# Tuning a minibinder against an F420-dependent oxidoreductase

The binder covers a mixed surface on its target, a TIGR03618 family F420-dependent PPOX class oxidoreductase from Actinomycetes. Strands and loops form a patch of leucine, proline, valine and tyrosine side chains, bordered by polar and positively charged residues. Every structure and every effect on binding described here is computed, not measured.

Target sequence: MTAATTDATTTDTATPDDGPRPLAETLDEAYLSFWREYHLCTLTTLRPDGTPHVVPVGVTFDPDTGIARVITGRDSRKARNVRAAGPAGARAAVCQTDRKRWATLEGTAFLRDDPASVADAERRYAERYRPPSANPDRVVIEIHVTRTLGRA

Starting binder, 88 residues: SRHLSKEEINQIRILVAEARKLIEQHENGEISEAEFIRLMSPTMAQIFAIEKKRTAPTKTKEEKEVEKLVKPVNEYYMHVVIEYAQKA

Here is the predicted structure of the unmutated complex.
Amino acid sequence: MTAATTDATTTDTATPDDGPRPLAETLDEAYLSFWREYHLCTLTTLRPDGTPHVVPVGVTFDPDTGIARVITGRDSRKARNVRAAGPAGARAAVCQTDRKRWATLEGTAFLRDDPASVADAERRYAERYRPPSANPDRVVIEIHVTRTLGRA
Amino acid sequence: SRHLSKEEINQIRILVAEARKLIEQHENGEISEAEFIRLMSPTMAQIFAIEKKRTAPTKTKEEKEVEKLVKPVNEYYMHVVIEYAQKA
């Protein structure tokens, strides 16, 4: 029995205290494949006053490192929400649905604006979706995933 | 268990042609991102409403063919939505 499981028909996998195992080793292939398919996702972040902000985003998930990435403009509400949380990180979640299939990645989000991180996120985005339009103000929200939910 | 009729398949082909014209208009700068999303949404909704009528567990050759036609227009539509939302 895995340490981070749901009790029902959905998978709610929290990263257990058994060390830094890649999520690729604990998630089934249907779940991983669902994150590679072309789907519109949502990102939830919290404003400084604690109210939720939910908008459509593209997401790329790397199960080997446990990082989900969202590209955005540096002054977007979602970027400002993550920045405002400080170095401890922002609470964040991304979700995608396709009829009965759904998947959520929850974790701690950090903002990256160095050129290497932005270029890597843009490459990953292009692999899943399409080449992103040019944006000199682009930043990356990196969500270090601690919990997976859903049924793919 | 139900497959799509020939008339339903042809209707999808017509809607895809309409979607392609909207894509050309957006690519040519003739309509904004917001206007493209506004016009494209009902076109895509009609395509999906027809596809939903198929309940058979497998797809016919014609159903697979139109699925291949729908995929790139839907992907373009979703990408414009994502790019438009990045400003929020």
């Amino acid at each position: 029995m895995t340490a981070a499981t749901t009790d029902a028909t959905t998978t709610d996998t929290a990263t257990p205290d058994d060390g830094p195992r890649p999520l690729a080793e604990t998630l089934d292939e249907a779940y991983l494949s669902f994150w590679r398919e072309y789907h519109l996702c949502t990102l939830t972040t919290l404003r400084p006053d604690g109210t939720p902000h939910v908008v459509p985003v593209g997401v790329t998930f790397d199960p080997d490192t446990g990082i989900a990435r969202v590209i955005t403009g540096r002054d977007s509400r979602k970027a400002r929400n993550v920045r405002a949380a400080g170095p401890a990180g922002a609470r964040a979640a991304v979700c995608q649905t396709d009829r009965k299939r759904w998947a959520t990645l929850e974790g701690t989000a950090f903002l990256r604006d160095d050129p290497a991180s932005v270029a890597d996120a843009e490459r990953r985005y292009a692999e899943r979706y399409r080449p992103p339009s040019a944006n000199p103000d682009r930043v990356v929200i990196e969500i270090h995933v601690t919990r997976t939910l859903g049924r793919a | 268990s139900r497959h799509l009729s020939k008339e339903e398949i042809n209707q999808i082909r017509i809607l895809v042609a309409e979607a392609r014209k909207l894509i050309e208009q957006h690519e040519n700068g003739e309509i904004s991102e917001a206007e493209f999303i506004r016009l494209m949404s009902p076109t895509m909704a009609q395509i999906f409403a027809i596809e939903k009528k198929r309940t058979a567990p497998t797809k016919t050759k014609e159903e697979k063919e139109v699925e291949k036609l729908v995929k790139p227009v839907n992907e373009y539509y979703m990408h414009v939505v994502i790019e438009y939302a990045q400003k929020a």

The binder lays its third helix across this surface. Its E75 and M78 rest against target Y38, and its H79 against target Y125 and R130. Binder V81, I82 and A85 cover the nonpolar patch around target L40 and P56, while binder E83, Q86 and A88 make hydrogen bonds at the border.

Each variant is compared with its parent, the best design so far, and only a variant that improves on the parent is carried forward.

## 1. E83F

E83F, in the third helix, is predicted to be harmful. The parent's glutamate hydrogen-bonds to both the backbone and the side chain of target S133, whereas the variant cannot be placed on the target with confidence. Phenylalanine has no polar atoms to replace those bonds, which probably accounts for the setback.

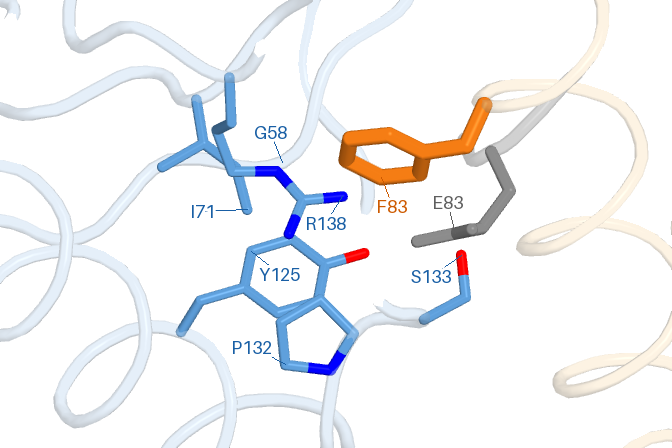
E83F near target Y125, P132 and S133, with the old side chain in gray, the new one in orange and target residues in blue. In every panel, a dashed line is a polar contact in that particular model; the discussion ignores those that don't recur across predictions.

## 2. E75F

Earlier in the same helix, E75F is also predicted to be harmful. Binder E75 lies against target Y38 and hydrogen-bonds to it through its own backbone. A ring might seem a natural partner for tyrosine, but no reliable bound arrangement emerges, hinting that this position prefers a polar side chain.

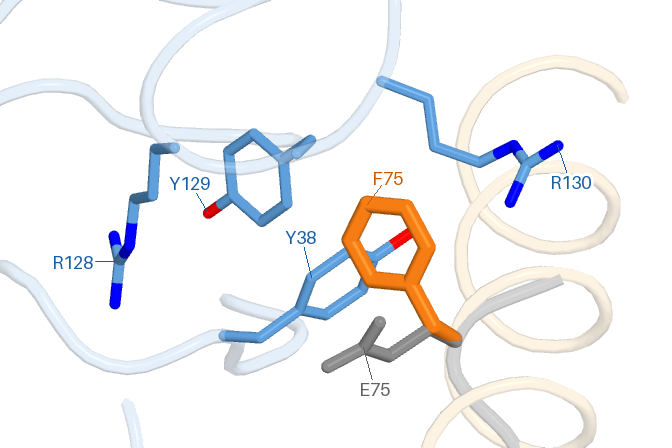
E75F, laid onto the parent's pose, beside target Y38, R128, Y129 and R130.

## 3. E75Y and A88L

Together, E75Y and A88L are predicted to be harmful. In the parent, E75 meets target Y38, and the terminal A88 shares a backbone hydrogen bond with target R77. Both mutations add bulk, and the variant's placement becomes uncertain, so the cost cannot be assigned to either one.

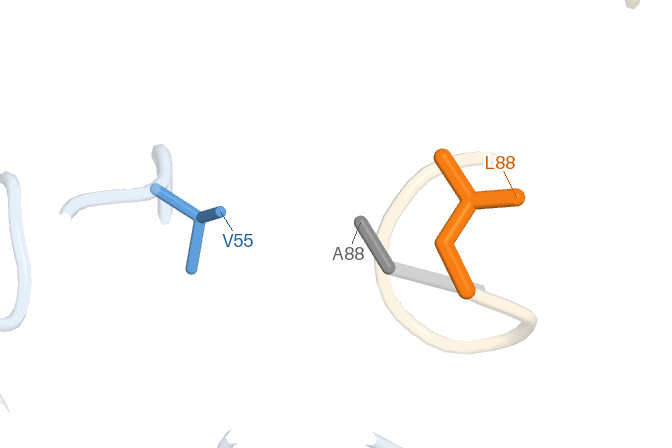
A88L beside target V55.

## 4. E75F and I82E

The prediction for E75F combined with I82E is harmful. Binder I82 sits at the heart of the interface, among target L40, V57, G58, Y125 and Y129, and the variant finds no dependable fit. Burying a charge there is likely to be costly, although E75F is unfavorable alone and the share due to I82E is unknown.

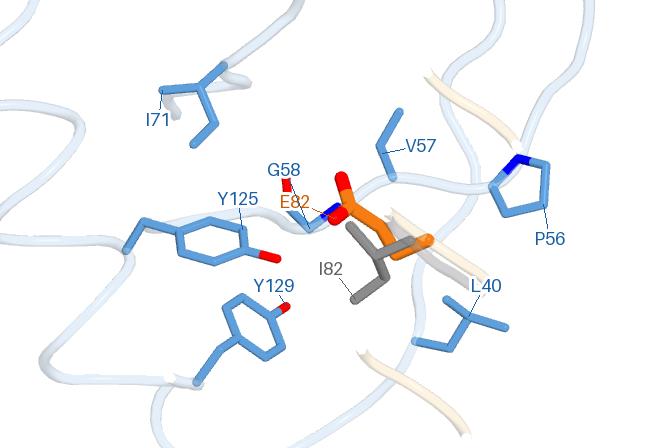
I82E, laid onto the parent's pose, among target L40, V57, G58, Y125 and Y129.

## 5. E75M

E75M is predicted to be harmful. The parent's contact with target Y38 gives way to a poorly defined complex. Methionine is flexible and close to glutamate in size, so ring bulk alone seems not to explain the results at position 75. Loss of polarity is a more consistent reading.

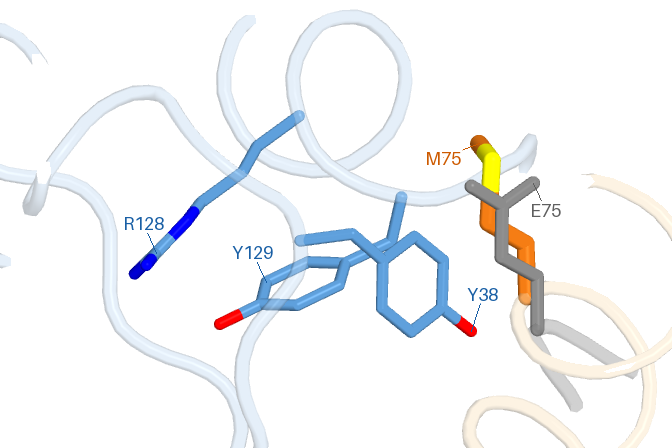
E75M near target Y38, R128 and Y129.

## 6. A85V

Near the end of the third helix, A85V is predicted to be harmful. The alanine nestles against target P56 while its backbone hydrogen-bonds to target K78. With valine, the binder has no convincing position. A branched side chain may crowd this close approach, and valine is also less comfortable in a helix.

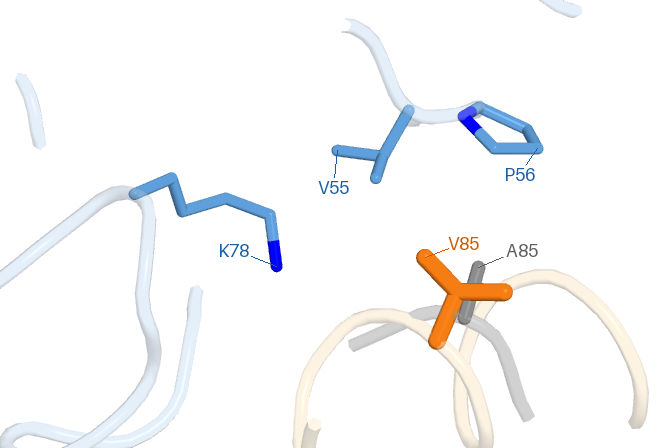
A85V beside target V55, P56 and K78.

## 7. Q86E

Q86E, at the end of the third helix, is predicted to be very helpful. The glutamine hydrogen-bonds to target R138 and, through its backbone, to target T72. Glutamate turns the R138 contact into a salt bridge, keeps the T72 bond, packs against that threonine, and adds backbone hydrogen bonds to target G73 and K78. Nearby, the backbone of binder A88 switches from target R77 to K78.

Glutamate has nearly the shape of glutamine, so the likely benefit is a negative charge delivered to a positive site without added bulk. This variant becomes the parent.

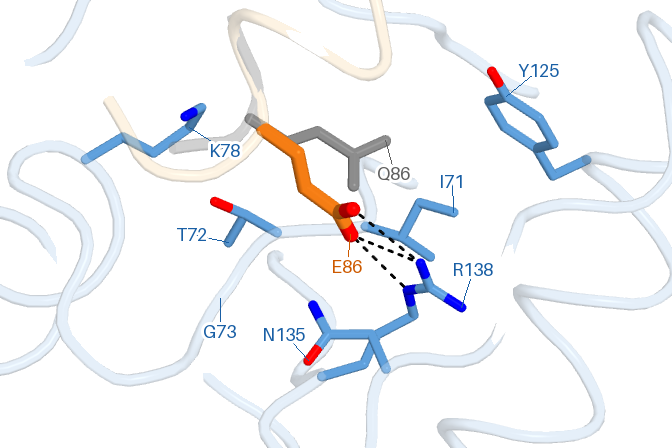
Q86E among target T72, G73, K78 and R138.

## 8. K87N

In the binder's terminal loop, K87N is predicted to be helpful. The lysine only grazes target S76, R77 and K78. Asparagine brushes these as well as G73 and N135, while binder E86 loses its backbone bond to target G73.

These contacts do not explain the gain, though removing a positive charge near target R77 and K78 may ease repulsion. K87N joins Q86E in the parent.

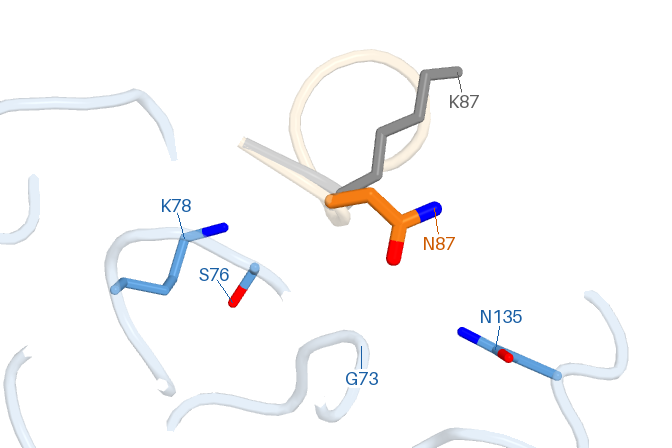
K87N near target G73, S76, K78 and N135.

## 9. E86D and A88H

Pairing E86D with A88H is predicted to be very harmful. Aspartate hydrogen-bonds to target T72 and G73, but forms its salt bridge with K78 instead of R138. Histidine makes no lasting contact, where the parent's A88 touches target V55 and bonds to K78 through its backbone.

Packing also suffers along the helix: binder M78, V81 and I82 lose target H39, L40 and Y129, respectively. Changes at the tip may thus shift the whole helix, although this variant alone cannot separate the mutations.

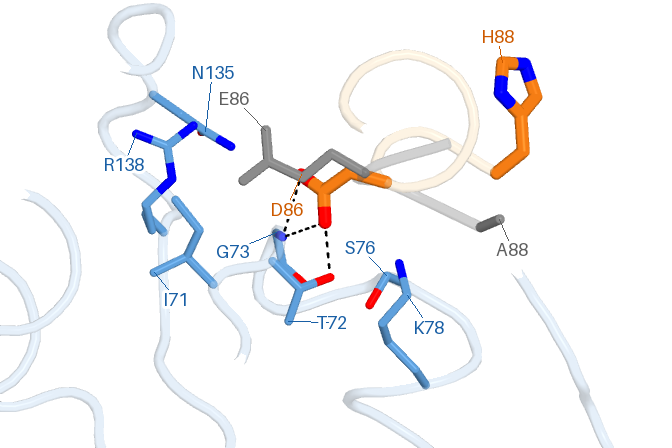
E86D and A88H with target T72, G73, S76, K78 and R138.

## 10. F48G and E86P

F48G with E86P is predicted to be very harmful as well. Binder F48, in the second helix, only skims target R99, whereas E86 holds the salt bridge to target R138. The variant has no trustworthy bound structure. Proline removes the charge, and both glycine and proline tend to destabilize helices, so either mutation could contribute.

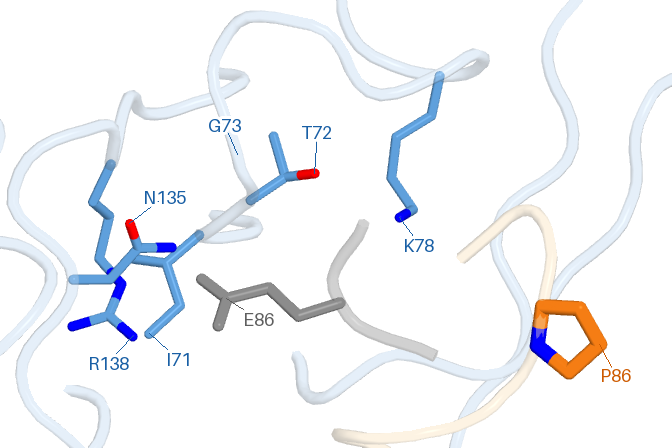
E86P, laid onto the parent's pose, near target T72, K78 and R138.

## 11. E86L

On its own, E86L is predicted to be very harmful. The parent's glutamate engages target T72, K78 and R138, but with leucine the binder's placement is unresolved. Leucine suits a helix well, which points to the missing carboxylate as the probable cause.

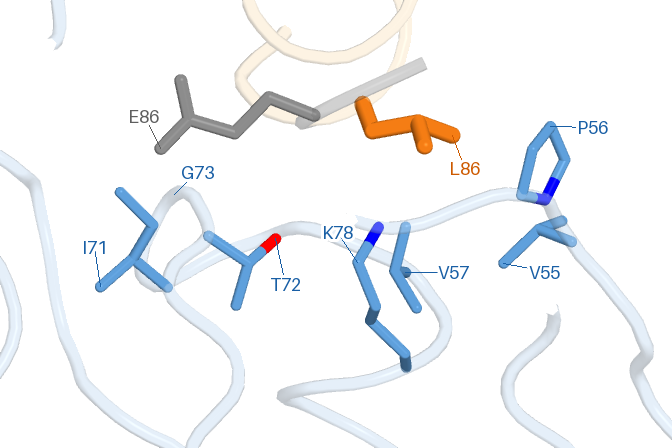
E86L among target V55, P56, I71, T72 and K78.

## 12. E86D

E86D alone is predicted to be harmful. Aspartate again bonds to target T72 and G73 and trades the R138 salt bridge for one with K78. Binder A85 and A88 lose their backbone bonds to target K78, and A88 leaves target V55.

Charge is apparently not enough, and the site seems to need the longer reach of glutamate. The penalty is smaller than in variant 9, suggesting that A88H adds harm there.

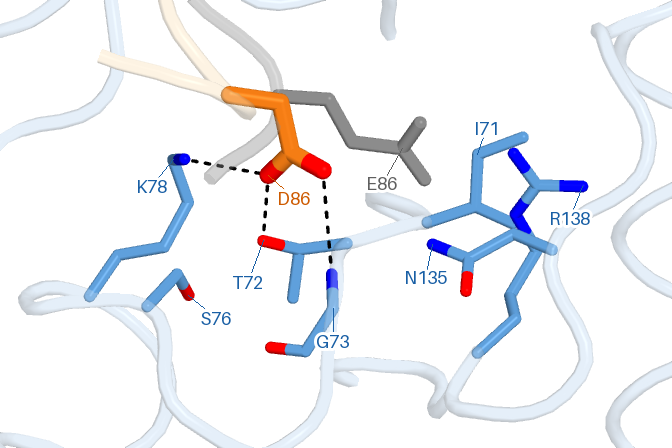
E86D near target T72, G73, K78 and R138.

## 13. K52D and M78I

The combination of K52D and M78I is predicted to be helpful. In the second helix, K52 has no stable partner, whereas aspartate lies against target R99 and forms a salt bridge with it. Binder F48 now packs against that arginine too. In the third helix, isoleucine keeps the methionine's contacts with target Y38, H39 and L40, while binder H79 loses its hydrogen bond to target Y125.

The charge reversal beside R99 is a plausible explanation, but neither mutation is tested alone. Both pass into the new parent.

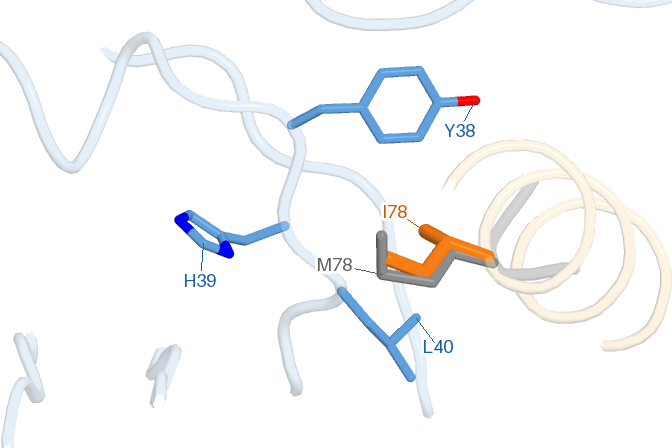
M78I against target Y38, H39 and L40.

## 14. E75Q and V81I

E75Q and V81I together are predicted to be harmless, leaving the design about level with its parent. Glutamine preserves the packing and backbone bond with target Y38, and isoleucine covers target L40 and P56 as valine does. These conservative changes gain no new partner, and neither is kept.

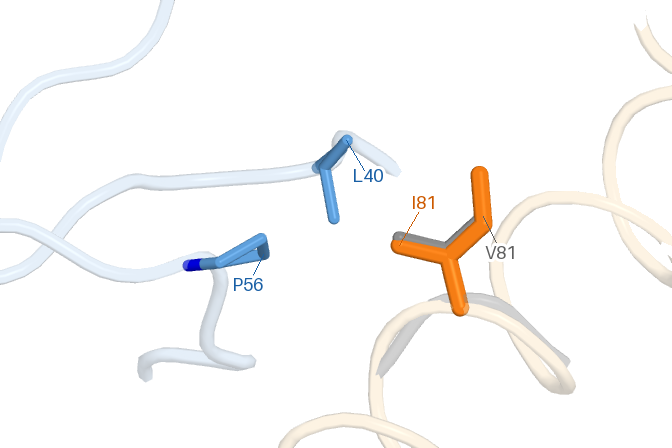
V81I beside target L40 and P56.

## 15. A85L

For A85L, the predicted effect is harmful. Leucine retains the alanine's contact with target P56 and its backbone bond to target K78, but binder V81 loses touch with P56. The larger side chain may prop the helix away from the surface. Together with A85V, this suggests that position 85 has little room to spare.

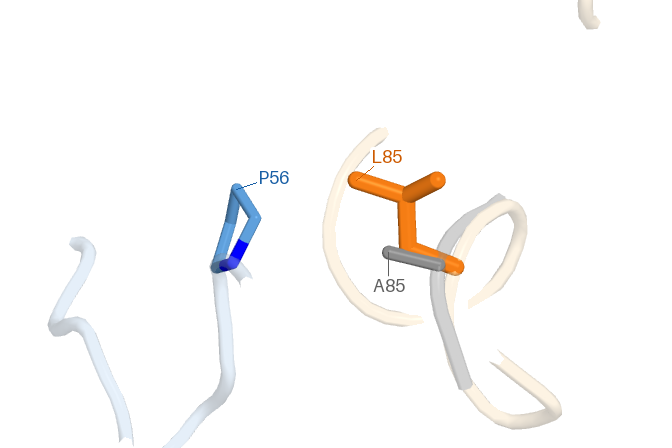
A85L against target P56.

## 16. E75Q

Taken alone, E75Q is predicted to be harmless, with no appreciable change. Glutamine meets target Y38 just as glutamate does, and the parent stays as it is. Set beside the phenylalanine and methionine variants, made on an earlier parent, this suggests that polarity matters more than charge at position 75.

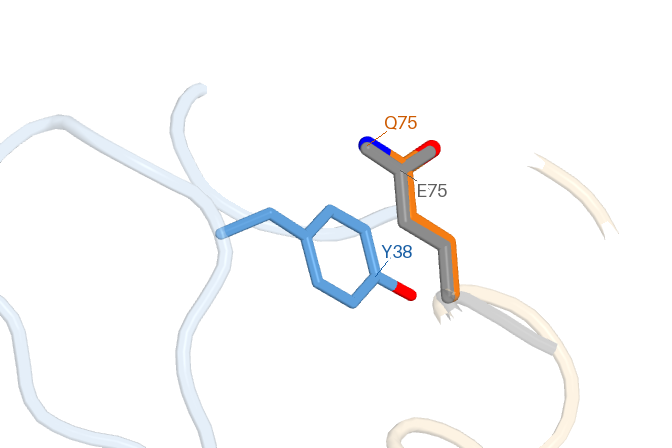
E75Q beside target Y38.

## 17. E86L

In the parent that now carries K52D and M78I, E86L is predicted to be harmful. Leucine keeps the backbone bonds to target T72 and K78 and still rests on T72, but the salt bridge to target R138 disappears. The loss is milder than in variant 11, perhaps because the added contacts with target R99 help hold the binder in place.

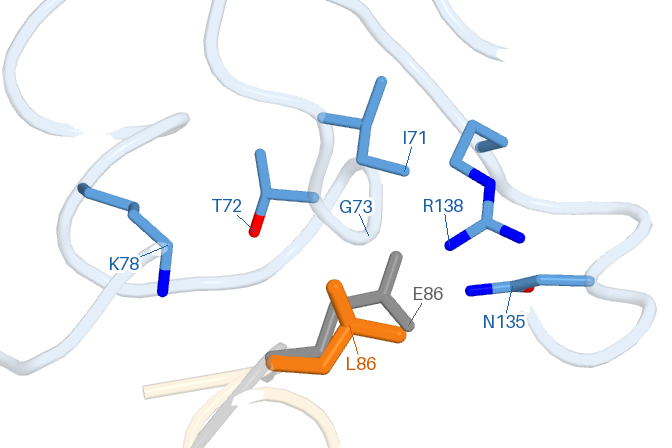
E86L near target T72, G73, K78 and R138.

## 18. E51Y

In the second helix, E51Y is predicted to be harmless, with an essentially neutral effect. The glutamate forms a salt bridge with target R99, whereas tyrosine finds no persistent partner, and binder I78 also loses target H39. The contacts do not explain this tolerance, although binder D52 may satisfy the arginine well enough. The mutation is not carried forward.

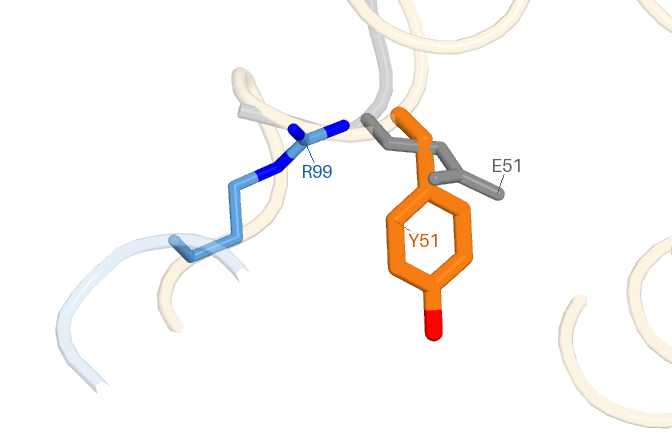
E51Y near target R99.

## What this target wants from a binder

The best design is variant 13, which carries K52D, M78I, Q86E and K87N. It is predicted to be far better than the starting binder, and its interface is modelled with confidence.

Final sequence: SRHLSKEEINQIRILVAEARKLIEQHENGEISEAEFIRLMSPTMAQIFAIEDKRTAPTKTKEEKEVEKLVKPVNEYYIHVVIEYAENA

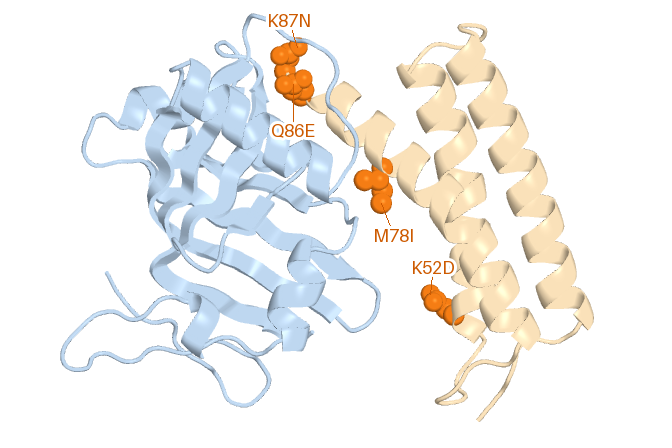
The whole final complex, with the target in pale blue, the binder in pale orange and the side chains that differ from the start as orange spheres.

The predictions favor a helix with a compact nonpolar face. Binder I78, V81, I82 and A85 cover the target from Y38 and L40 across to P56 and Y125. Position 81 tolerates isoleucine, but position 85 fares best as alanine, and neither variant that enlarges A88 does well.

Around that face, they favor acidic and polar side chains. The clearest preference is glutamate at binder position 86, reaching target R138, where glutamine, aspartate and leucine all fall short. Binder E83 supplies hydrogen bonds to target S133, position 75 takes glutamate or glutamine, and position 87 does better with asparagine than lysine. On the second helix, F48, E51 and D52 gather around target R99, although E51 appears replaceable and the benefit of D52 is seen only together with I78.

The changes to avoid, by these predictions, are nonpolar replacements at binder positions 75, 83 and 86, a shorter acid at 86, extra bulk at 85 and, more tentatively, a buried charge at 82.